# Reshaping a nanobody against a bacterial GBBH-like N-terminal domain

The target is a gamma-butyrobetaine hydroxylase-like N-terminal domain-containing protein from Bacteria.

Target sequence: MIAPKEIRKQGGKSLKITWSDNHPSEYTFRLLRQNCQCAMCVDERSGAQILKKEEVPVALDGLQVNIVGNYALGITFGDGHSTGIFVYKHLRKICPCEQCKAESKPAEAKIYLDKEDLKTRVD

Starting nanobody: EVQLVESGGGLVQPGGSLRLSCAASGRISSTYNIGWFRQAPGKGRELVASIAWAGDLKYYPDSVEGRFTISRDNAKRMVYLQMNSLRAEDTAVYYCAAIRILMNWDEAAYWGQGTQVTVSS

Here is the predicted structure of the unmutated complex.
């Protein structure tokens, strides 16, 4: 099970996580805020996005970070939003590094190509 | 009841190192984290490192610039703070604290009495 080993706040700008597989992730607080899954940001019944991501400040600070159980981080942001609980599995999914982007994009592109190719042998 | 007792403070020259110890007694729920805080004269308390009581996840705010390391010895029920490359601005009373699993780490359920660290030439 993937879990963080170490977390550092860097320069008021970002949060660096070293995962149990030694993968390093770095998230700006803007990215984290844009991906908040709390009931104020995402409708829990429908899954519809309530937060307008483009309205998140470009230079957003993280004011507090705390450990929640063994499964999540709590983050208080400089825009006053304090209800953000970020499950570790979700944090790993949204890692912005090139390796993690490539892993999520090939799956999406592969699915799209398969539909266009009408059951080709490409997998 | 959780009791926390700090030790290892003292006088050290700039650039030196100290290791603080926190002895924990009583039942500590897996929902707590153990944190090291410091308070310089005339300032509020600030977190310098924390470690989850269940598991080994460590957190560091940016105020110590990677110079401090938190660790835990479960068999001895000890939490340590290794402080390296000490500077005059690290002079403070250092506290060990039990922090609930909440959105705000500056709320502590139990505090130790503190140990003085003085960095002076």
């Amino acid at each position: 099970m993937i879990a963080p080993k170490e977390i550092r706040k860097q320069g008021g700008k970002s949060l660096k996580i070293t995962w149990s597989d030694n993968h390093p992730s770095e998230y700006t607080f803007r990215l984290l805020r844009q991906n908040c899954q709390c009931a104020m940001c995402v409708d829990e019944r429908s899954g519809a996005q309530i937060l307008k991501k483009e309205e998140v400040p470009v230079a957003l600070d993280g004011l507090q970070v705390n450990i929640v159980g063994n499964y999540a981080l709590g983050i208080t942001f400089g825009d006053g939003h304090s209800t953000g609980i970020f499950v570790y599995k979700h944090l790993r999914k949204i890692c912005p590094c090139e390796q993690c982007k490539a892993e999520s994009k090939p799956a999406e592109a592969k699915i799209y190509l398969d539909k266009e190719d009408l059951k080709t042998r490409v997998d | 009841e959780v009791q926390l007792v700090e030790s290892g403070g003292g006088l050290v020259q700039p650039g030196g190192s100290l290791r603080l110890s926190c002895a924990a007694s009583g039942r500590i729920s897996s929902t707590y984290n153990i944190g090291w805080f410091r308070q310089a004269p005339g300032k509020g308390r600030e977190l310098v490192a924390s470690i989850a009581w269940a598991g080994d996840l460590k957190y560091y705010p940016d105020s110590v610039e990677g110079r401090f390391t938190i660790s835990r010895d479960n068999a001895k029920r000890m939490v340590y703070l290794q402080m390296n490359s000490l500077r005059a601005e690290d002079t403070a009373v250092y506290y060990c604290a039990a922090i609930r699993i909440l959105m705000n780490w500056d709320e502590a359920a139990y505090w130790g009495q503190g140990t003085q660290v003085t960095v002076s030439s």

Everything below is computed: a structure prediction model supplied the poses and the interface score that ranked each variant, and no assay was run, so whether any of these designs really binds is unknown.

## Trial 1: L57G + Y59W

Both substitutions fell in CDR2, the second binding loop (numbers run straight along the chain shown). In the starting design, the binder's L57 lay against P4, K5, E6, I7 and I67 of the target, and its Y59 sat against the target's I7 and V65. L57G removed a greasy side chain; Y59W enlarged an aromatic one.

The double variant scored far below the parent sequence. The model no longer settled on a trustworthy placement, so there are no new contacts to interpret. Glycine has no side chain to cover the target's hydrophobic residues, which probably hurt, but the pair was tested together and the blame cannot be divided.

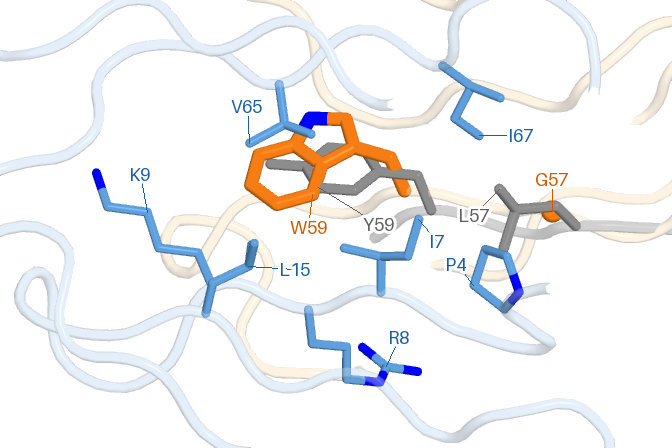
Close-up of L57G and Y59W, with the old side chains in gray, the new ones in orange and target residues including P4, I7, V65 and I67 in blue. Here and below, any dashes link polar atoms that lie close in one sampled model; a bond that most other predictions lack is treated as absent in the text.

## Trial 2: A52P

A52, also in CDR2, made only marginal contact with the target's I67. The substitution put a rigid proline in place of a small alanine.

Predicted affinity was lower than for the parent sequence. P52 held no lasting contact with the target, and the whole pose moved. The binder's D62 stopped touching the target's Q10 and lost its hydrogen bond to the backbone of G11. Proline restricts the backbone, so the likely harm was to the loop's shape rather than to the small contact at I67.

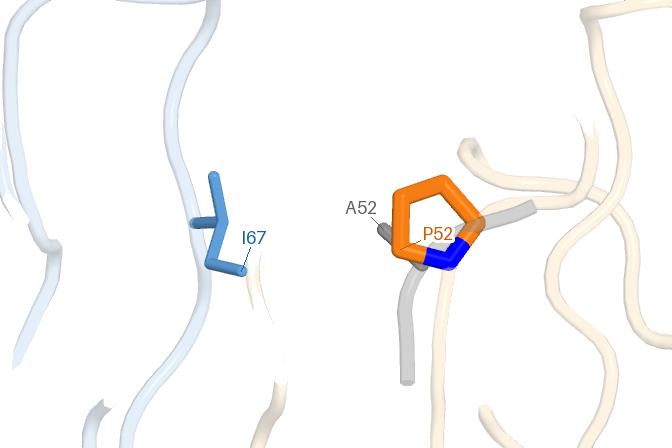
Close-up of A52P beside the target's I67.

## Trial 3: Y59T + N104F

This trial paired CDR2 with CDR3, the third binding loop. Y59 still rested on the target's I7 and V65, while the binder's N104 hydrogen-bonded to the target's Q64. Y59T swapped an aromatic ring for a small polar side chain, and N104F did roughly the reverse.

The variant came out behind in the prediction. T59 kept only a faint touch on I7. F104 gained contact with the target's K9, L63 and Q64, and its neighbors moved closer too: L102 met I67, while M103 met I7 and paired backbone to backbone with V65. Those gains did not make up the difference. The loss of the ring at 59 may explain it, though N104F cannot be cleared.

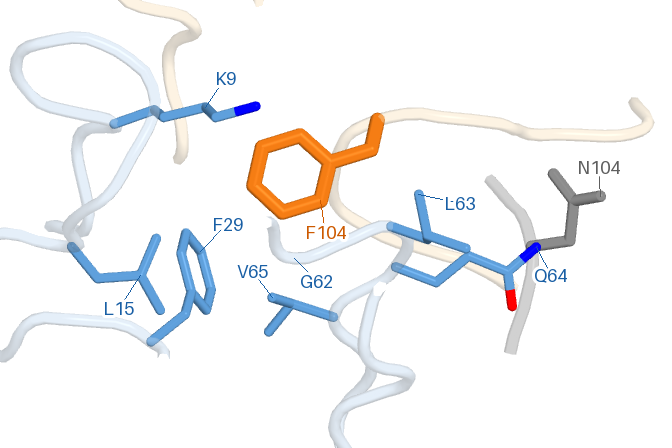
Close-up of N104F, with the old binder laid onto the new pose, near the target's K9, L63, Q64 and V65.

## Trial 4: L57M

Here position 57 changed alone. L57 covered the target's P4, K5, E6, I7 and I67, and methionine offered a similarly greasy but unbranched, more flexible side chain.

L57M underperformed the parent sequence in silico. M57 kept P4, I7 and I67 but let go of K5 and E6. Hydrophobicity was largely preserved, so the shape of leucine probably mattered as well.

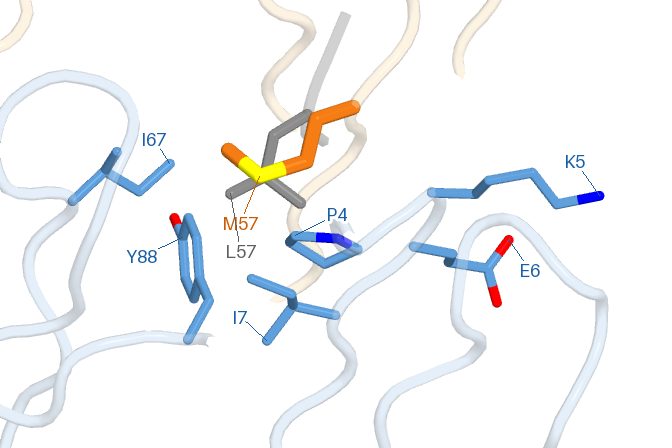
Close-up of L57M among the target's P4, K5, E6, I7 and I67.

## Trial 5: L57I + Y59H

The same two CDR2 positions changed together again. L57, with its broad contact from P4 to I7 and across to I67, became isoleucine, its isomer. Y59, against the target's I7 and V65, became histidine, a smaller and more polar ring.

The pair was computed to be strongly unfavorable. No reliable pose emerged, so the contacts offer no explanation. Histidine's polarity is a poor match for I7 and V65, which may have contributed, but the separate effects remain unknown.

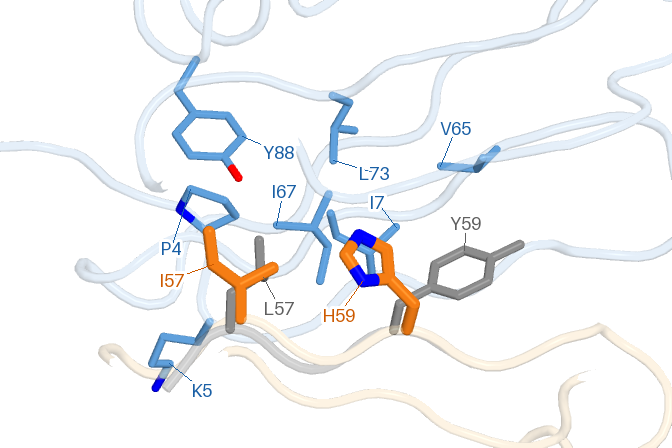
Close-up of L57I and Y59H, laid onto the earlier design's pose, near the target's P4, I7, V65 and I67.

## Trial 6: K58P

K58 sits between those two CDR2 positions. Its recorded role came from its backbone, which hydrogen-bonded to the backbones of K5 and I7 in one of the target's strands. The substitution was proline.

Predicted affinity was much lower, and the model lost confidence in where the binder sat. Proline lacks the backbone N-H that other residues carry and is far less flexible, so it was probably ill suited to a position that works through backbone pairing.

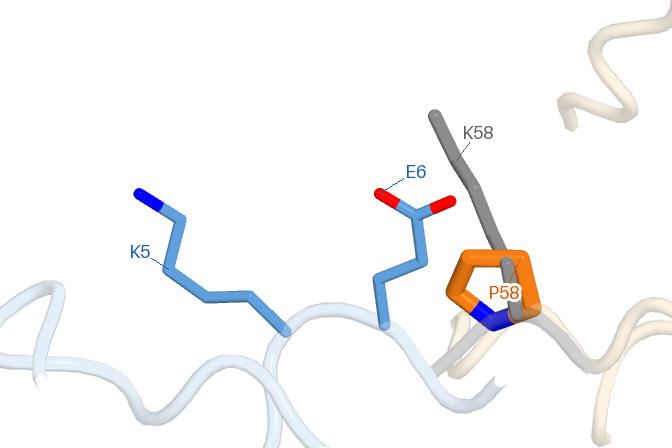
Close-up of K58P near the target's K5 and E6.

## Trial 7: M103Y + W105F

Both substitutions were in CDR3. M103 lay against the target's G74 and I85, whereas W105 had no steady contact. M103Y brought in a larger aromatic side chain with a hydroxyl, and W105F a smaller aromatic one.

The variant scored level with the parent sequence, which was therefore kept. Y103 lost the methionine's contacts, and F105 found only a glancing one with the target's N66. Since the score hardly moved, the contact at G74 and I85 probably contributed little in this pose.

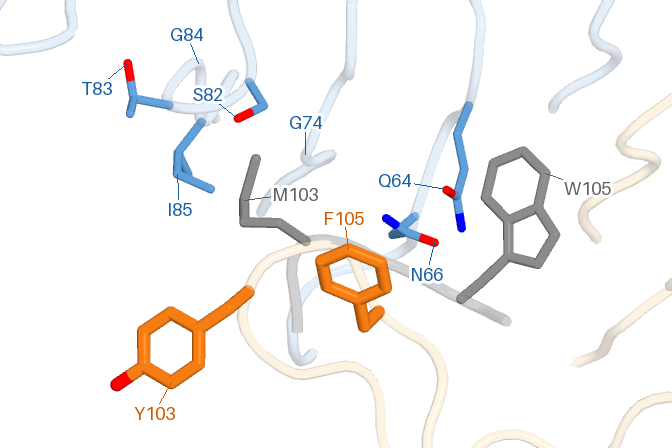
Close-up of M103Y and W105F near the target's Q64, N66, G74 and I85.

## Trial 8: W105F

This trial made the CDR3 substitution by itself, at a tryptophan that had no steady target contact.

The prediction again showed no meaningful change, and the parent sequence stood. F105 brushed the target's Q64 and N66, and the neighboring D106 came to rest on N66, while D62 gave up its contact with Q10. These small exchanges may have offset one another. One aromatic ring in place of another did little here.

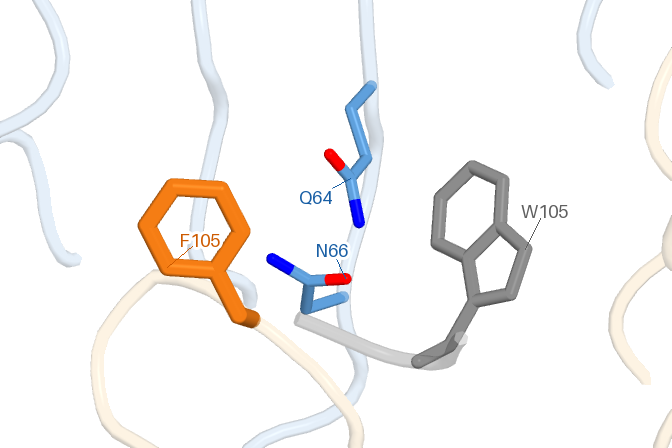
Close-up of W105F, with the old binder laid onto the new pose, near the target's Q64 and N66.

## Trial 9: K58R

Position 58 returned with a gentler change. The lysine paired through its backbone with the target's K5 and I7, and arginine kept the positive charge on a larger side chain.

K58R was predicted to be about equal to the parent sequence, so it was not carried forward. The backbone pairing survived, R58 formed a salt bridge with the target's E6, and the binder's Y59 also reached I67. The extra salt bridge brought no visible gain, perhaps because a charge pair exposed to water is often worth little.

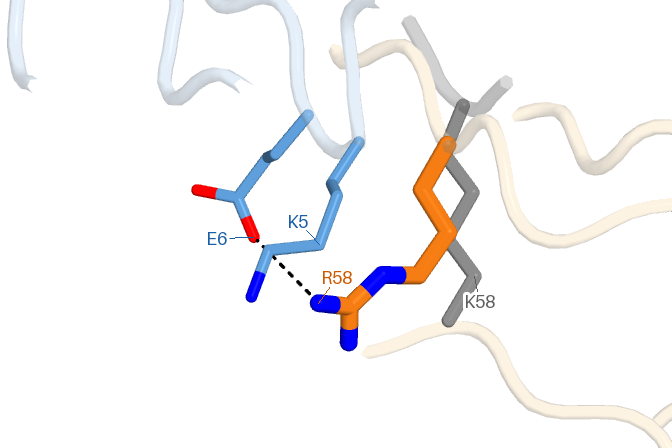
Close-up of K58R near the target's K5 and E6.

## Trial 10: L57F

L57 was again the residue replaced, with its contacts to the target's P4, K5, E6, I7 and I67. Phenylalanine is also hydrophobic, but bulkier and aromatic.

L57F came out far behind in the prediction, without a dependable pose. Since the new side chain is as greasy as the old, its size and flat ring are the likelier problem.

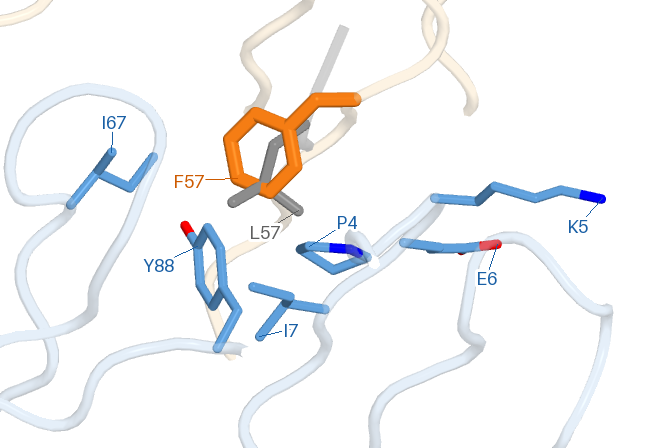
Close-up of L57F among the target's P4, K5, E6, I7 and I67.

## Trial 11: Y59F + N104G

This trial again joined CDR2 and CDR3. Y59 rested on the target's I7 and V65, and N104 hydrogen-bonded to Q64. Y59F removed only a hydroxyl from the ring; N104G removed a whole side chain.

The double variant outperformed the parent sequence in silico and replaced it. F59 touched I7, V65 and now I67, while G104 had no steady contact. The pose shifted at some cost: L57 lost I67, and D62 lost Q10 and its hydrogen bond to the backbone of G11. A ring without its hydroxyl suits this hydrophobic patch, which may have helped, but the credit belongs to the pair.

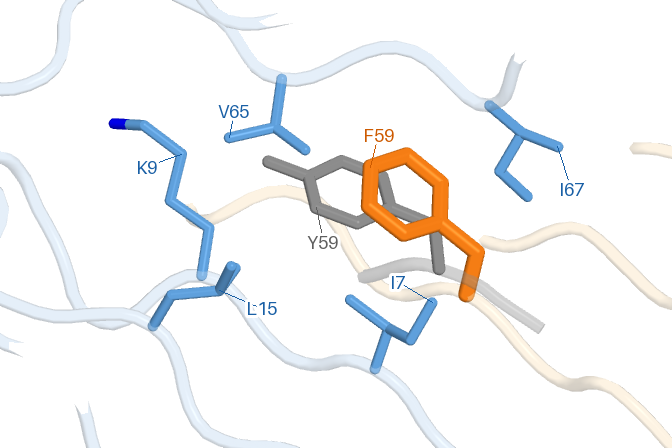
Close-up of Y59F near the target's I7, K9, V65 and I67.

## Trial 12: L57F + I101N

From here, the parent sequence carried F59 and G104. In its pose, L57 touched the target's P4, K5, E6 and I7, and I101 in CDR3 lay against G69. L57F added an aromatic ring, and I101N exchanged a greasy side chain for a polar one.

This combination scored far below the parent sequence, and the model gave no pose worth reading. L57F had failed just as heavily alone in the earlier background, so it is the likelier culprit, although this trial does not separate the two.

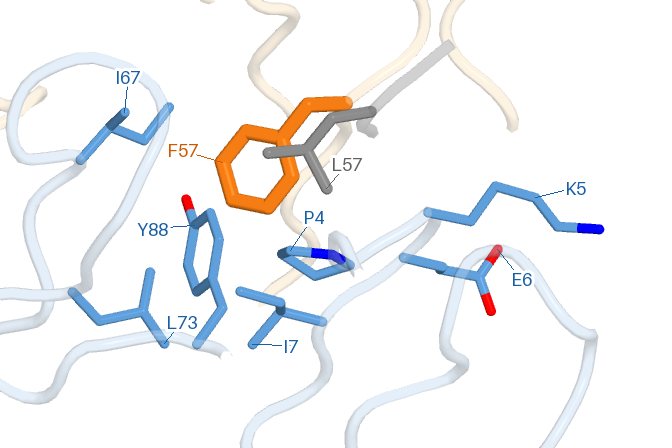
Close-up of L57F near the target's P4, K5, E6, I7 and I67.

## Trial 13: F59T

F59 lay against the target's I7, V65 and I67. Threonine replaced it, with no other substitution.

F59T was computed to be much less favorable. T59 reached only I7. The pose shifted so that L57 regained I67 and D62 regained its hydrogen bond to the backbone of G11, but I101 lost G69. Those recoveries did not rescue the score. Threonine is too small to cover what the ring had covered, a likely reason for the drop.

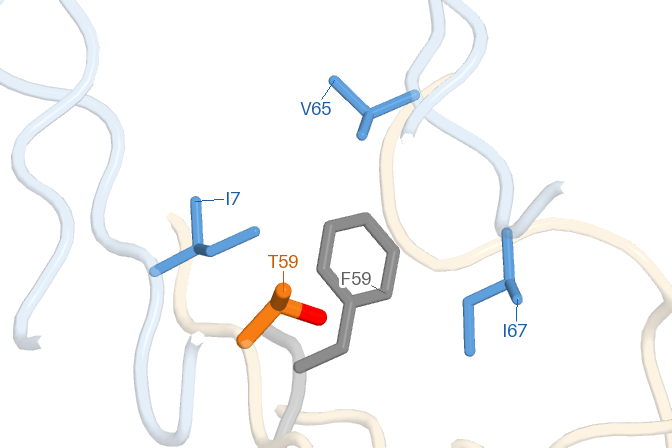
Close-up of F59T near the target's I7, V65 and I67.

## Trial 14: I101N

I101, touching only the target's G69, was replaced by asparagine, this time by itself.

The variant scored above the parent sequence and became the new one. N101 settled against the target's Q64 and N66. As the pose moved, L57 regained I67 and D62 regained its bond to the backbone of G11, while F59 traded V65 and I67 for K9. A polar side chain beside two polar neighbors is a sensible match and may account for part of the gain.

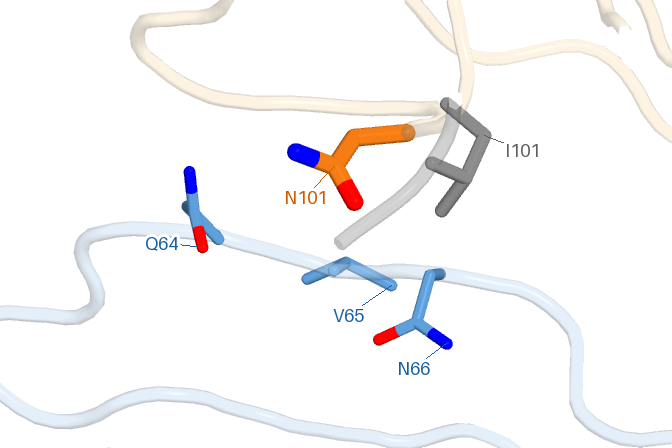
Close-up of I101N, with the old binder laid onto the new pose, near the target's Q64, V65 and N66.

## Trial 15: N33L

N33 belongs to CDR1, the first binding loop, and had no steady contact with the target. Leucine offered a greasy side chain instead.

Predicted affinity fell below that of the parent sequence, which now included N101. L33 only grazed the target's I67. In CDR3, L102 gained contact with V65, but M103 lost both its contact with L63 and its backbone pairing with V65. That lost pairing probably outweighed the faint new hydrophobic touch.

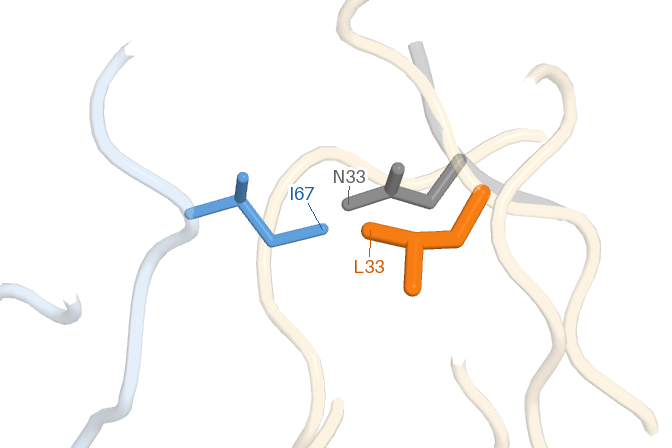
Close-up of N33L near the target's I67.

## Trial 16: A108P

A108 lies toward the end of CDR3 and did not touch the target. The substitution was proline.

A108P fell far behind in the prediction. P108 made no contact either, so the changes were indirect. N101 gained a hydrogen bond to the target's N66 and W105 leaned on Q64, but L102 lost its backbone pairing with V65, M103 lost L63, and D62 lost its bond to the backbone of G12. Proline's rigidity probably disturbed how the loop was held.

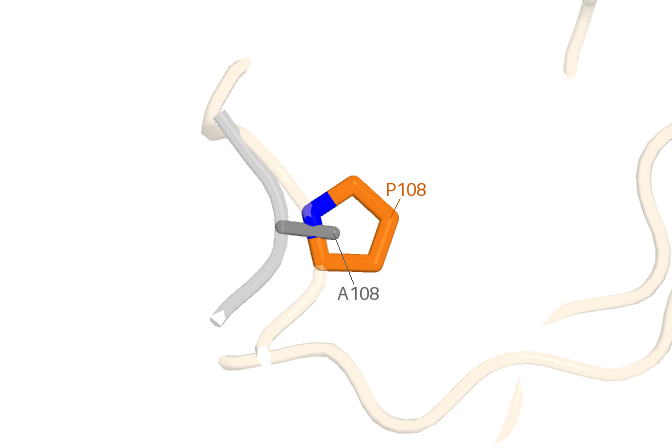
Close-up of A108P, where no target residue is close enough to be drawn.

## Trial 17: L57D

L57, once more spanning the target's P4, K5, E6, I7 and I67, was replaced by aspartate, which is shorter and negatively charged.

The variant scored far below the parent sequence, and its placement could not be trusted. A charge facing I7 and I67 would be costly to bury, and any attraction to K5 evidently did not compensate.

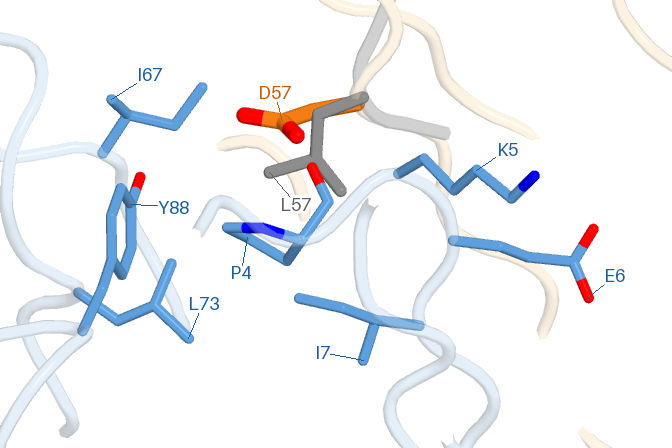
Close-up of L57D, laid onto the earlier design's pose, near the target's P4, K5, E6, I7 and I67.

## Trial 18: W105P

W105 in CDR3 now had slight contact with the target's L63 and Q64. Proline took its place, replacing a large aromatic side chain with a compact, rigid one.

W105P came out ahead in the prediction and was kept. P105 lay against Q64 and formed a hydrogen bond to it through its own backbone. Smaller size alone is a weak explanation, since W105F had changed nothing in the earlier background; proline's rigidity may have helped hold the loop near Q64.

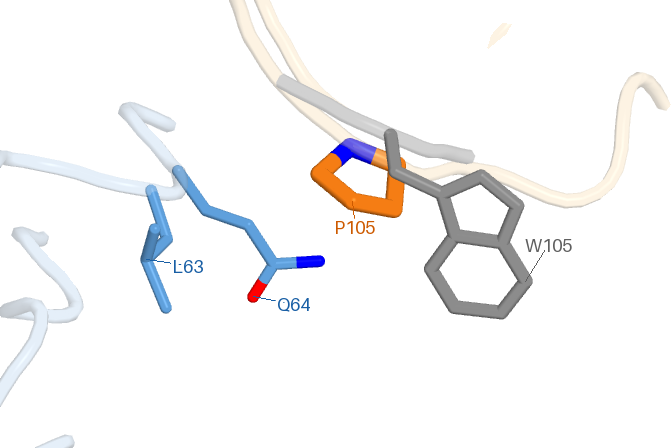
Close-up of W105P near the target's L63 and Q64.

## The final design

The overall best was the sequence from trial 18, which differs from the start by Y59F, I101N, N104G and W105P. It was predicted to be far better than the starting design, with a confidently modelled interface.

Final nanobody: EVQLVESGGGLVQPGGSLRLSCAASGRISSTYNIGWFRQAPGKGRELVASIAWAGDLKFYPDSVEGRFTISRDNAKRMVYLQMNSLRAEDTAVYYCAAIRNLMGPDEAAYWGQGTQVTVSS

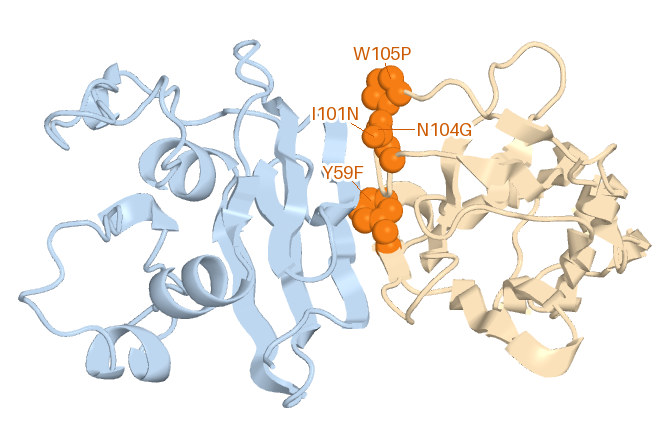
The whole final complex, with the target in pale blue, the binder in pale orange and the side chains that differ from the start as orange spheres.

## What this target wants from a binder

The predictions favor a binder that lines its backbone up with two of the target's strands and fills the hydrophobic spots between them. In the final model, the binder's K58 and Y60 pair with K5, I7 and K9 on one strand, and L102 and M103 pair with V65 on the other. Substitutions should leave that pairing intact. At position 58, arginine was tolerated and proline was not.

Position 57 calls for leucine. Glycine, methionine, isoleucine, phenylalanine and aspartate all ranked lower, though glycine and isoleucine were tested only alongside changes at 59. A greasy side chain is not enough; its shape seems to matter too.

Position 59 favors a hydrophobic aromatic ring. Phenylalanine clearly beat threonine in a direct comparison, while its advantage over tyrosine was seen only together with N104G. Tryptophan and histidine appeared only in poorly ranked pairs, so they remain unresolved.

In CDR3, the predictions favor residues that suit the polar surface around Q64 and N66: asparagine at 101 and proline at 105. Glycine at 104 belongs to a successful pair but was never tested alone. The binder's D62, which hydrogen-bonds to the backbone of G12, was never varied; its contacts make it worth keeping, but that is an inference.

Proline needs care. It was favorable at 105 but unfavorable at 52, 58 and 108, so its value depended on what the backbone was doing at each site. Added contacts are not a reliable guide either: the salt bridge from R58 brought no predicted gain, and L33's new touch came with a loss elsewhere.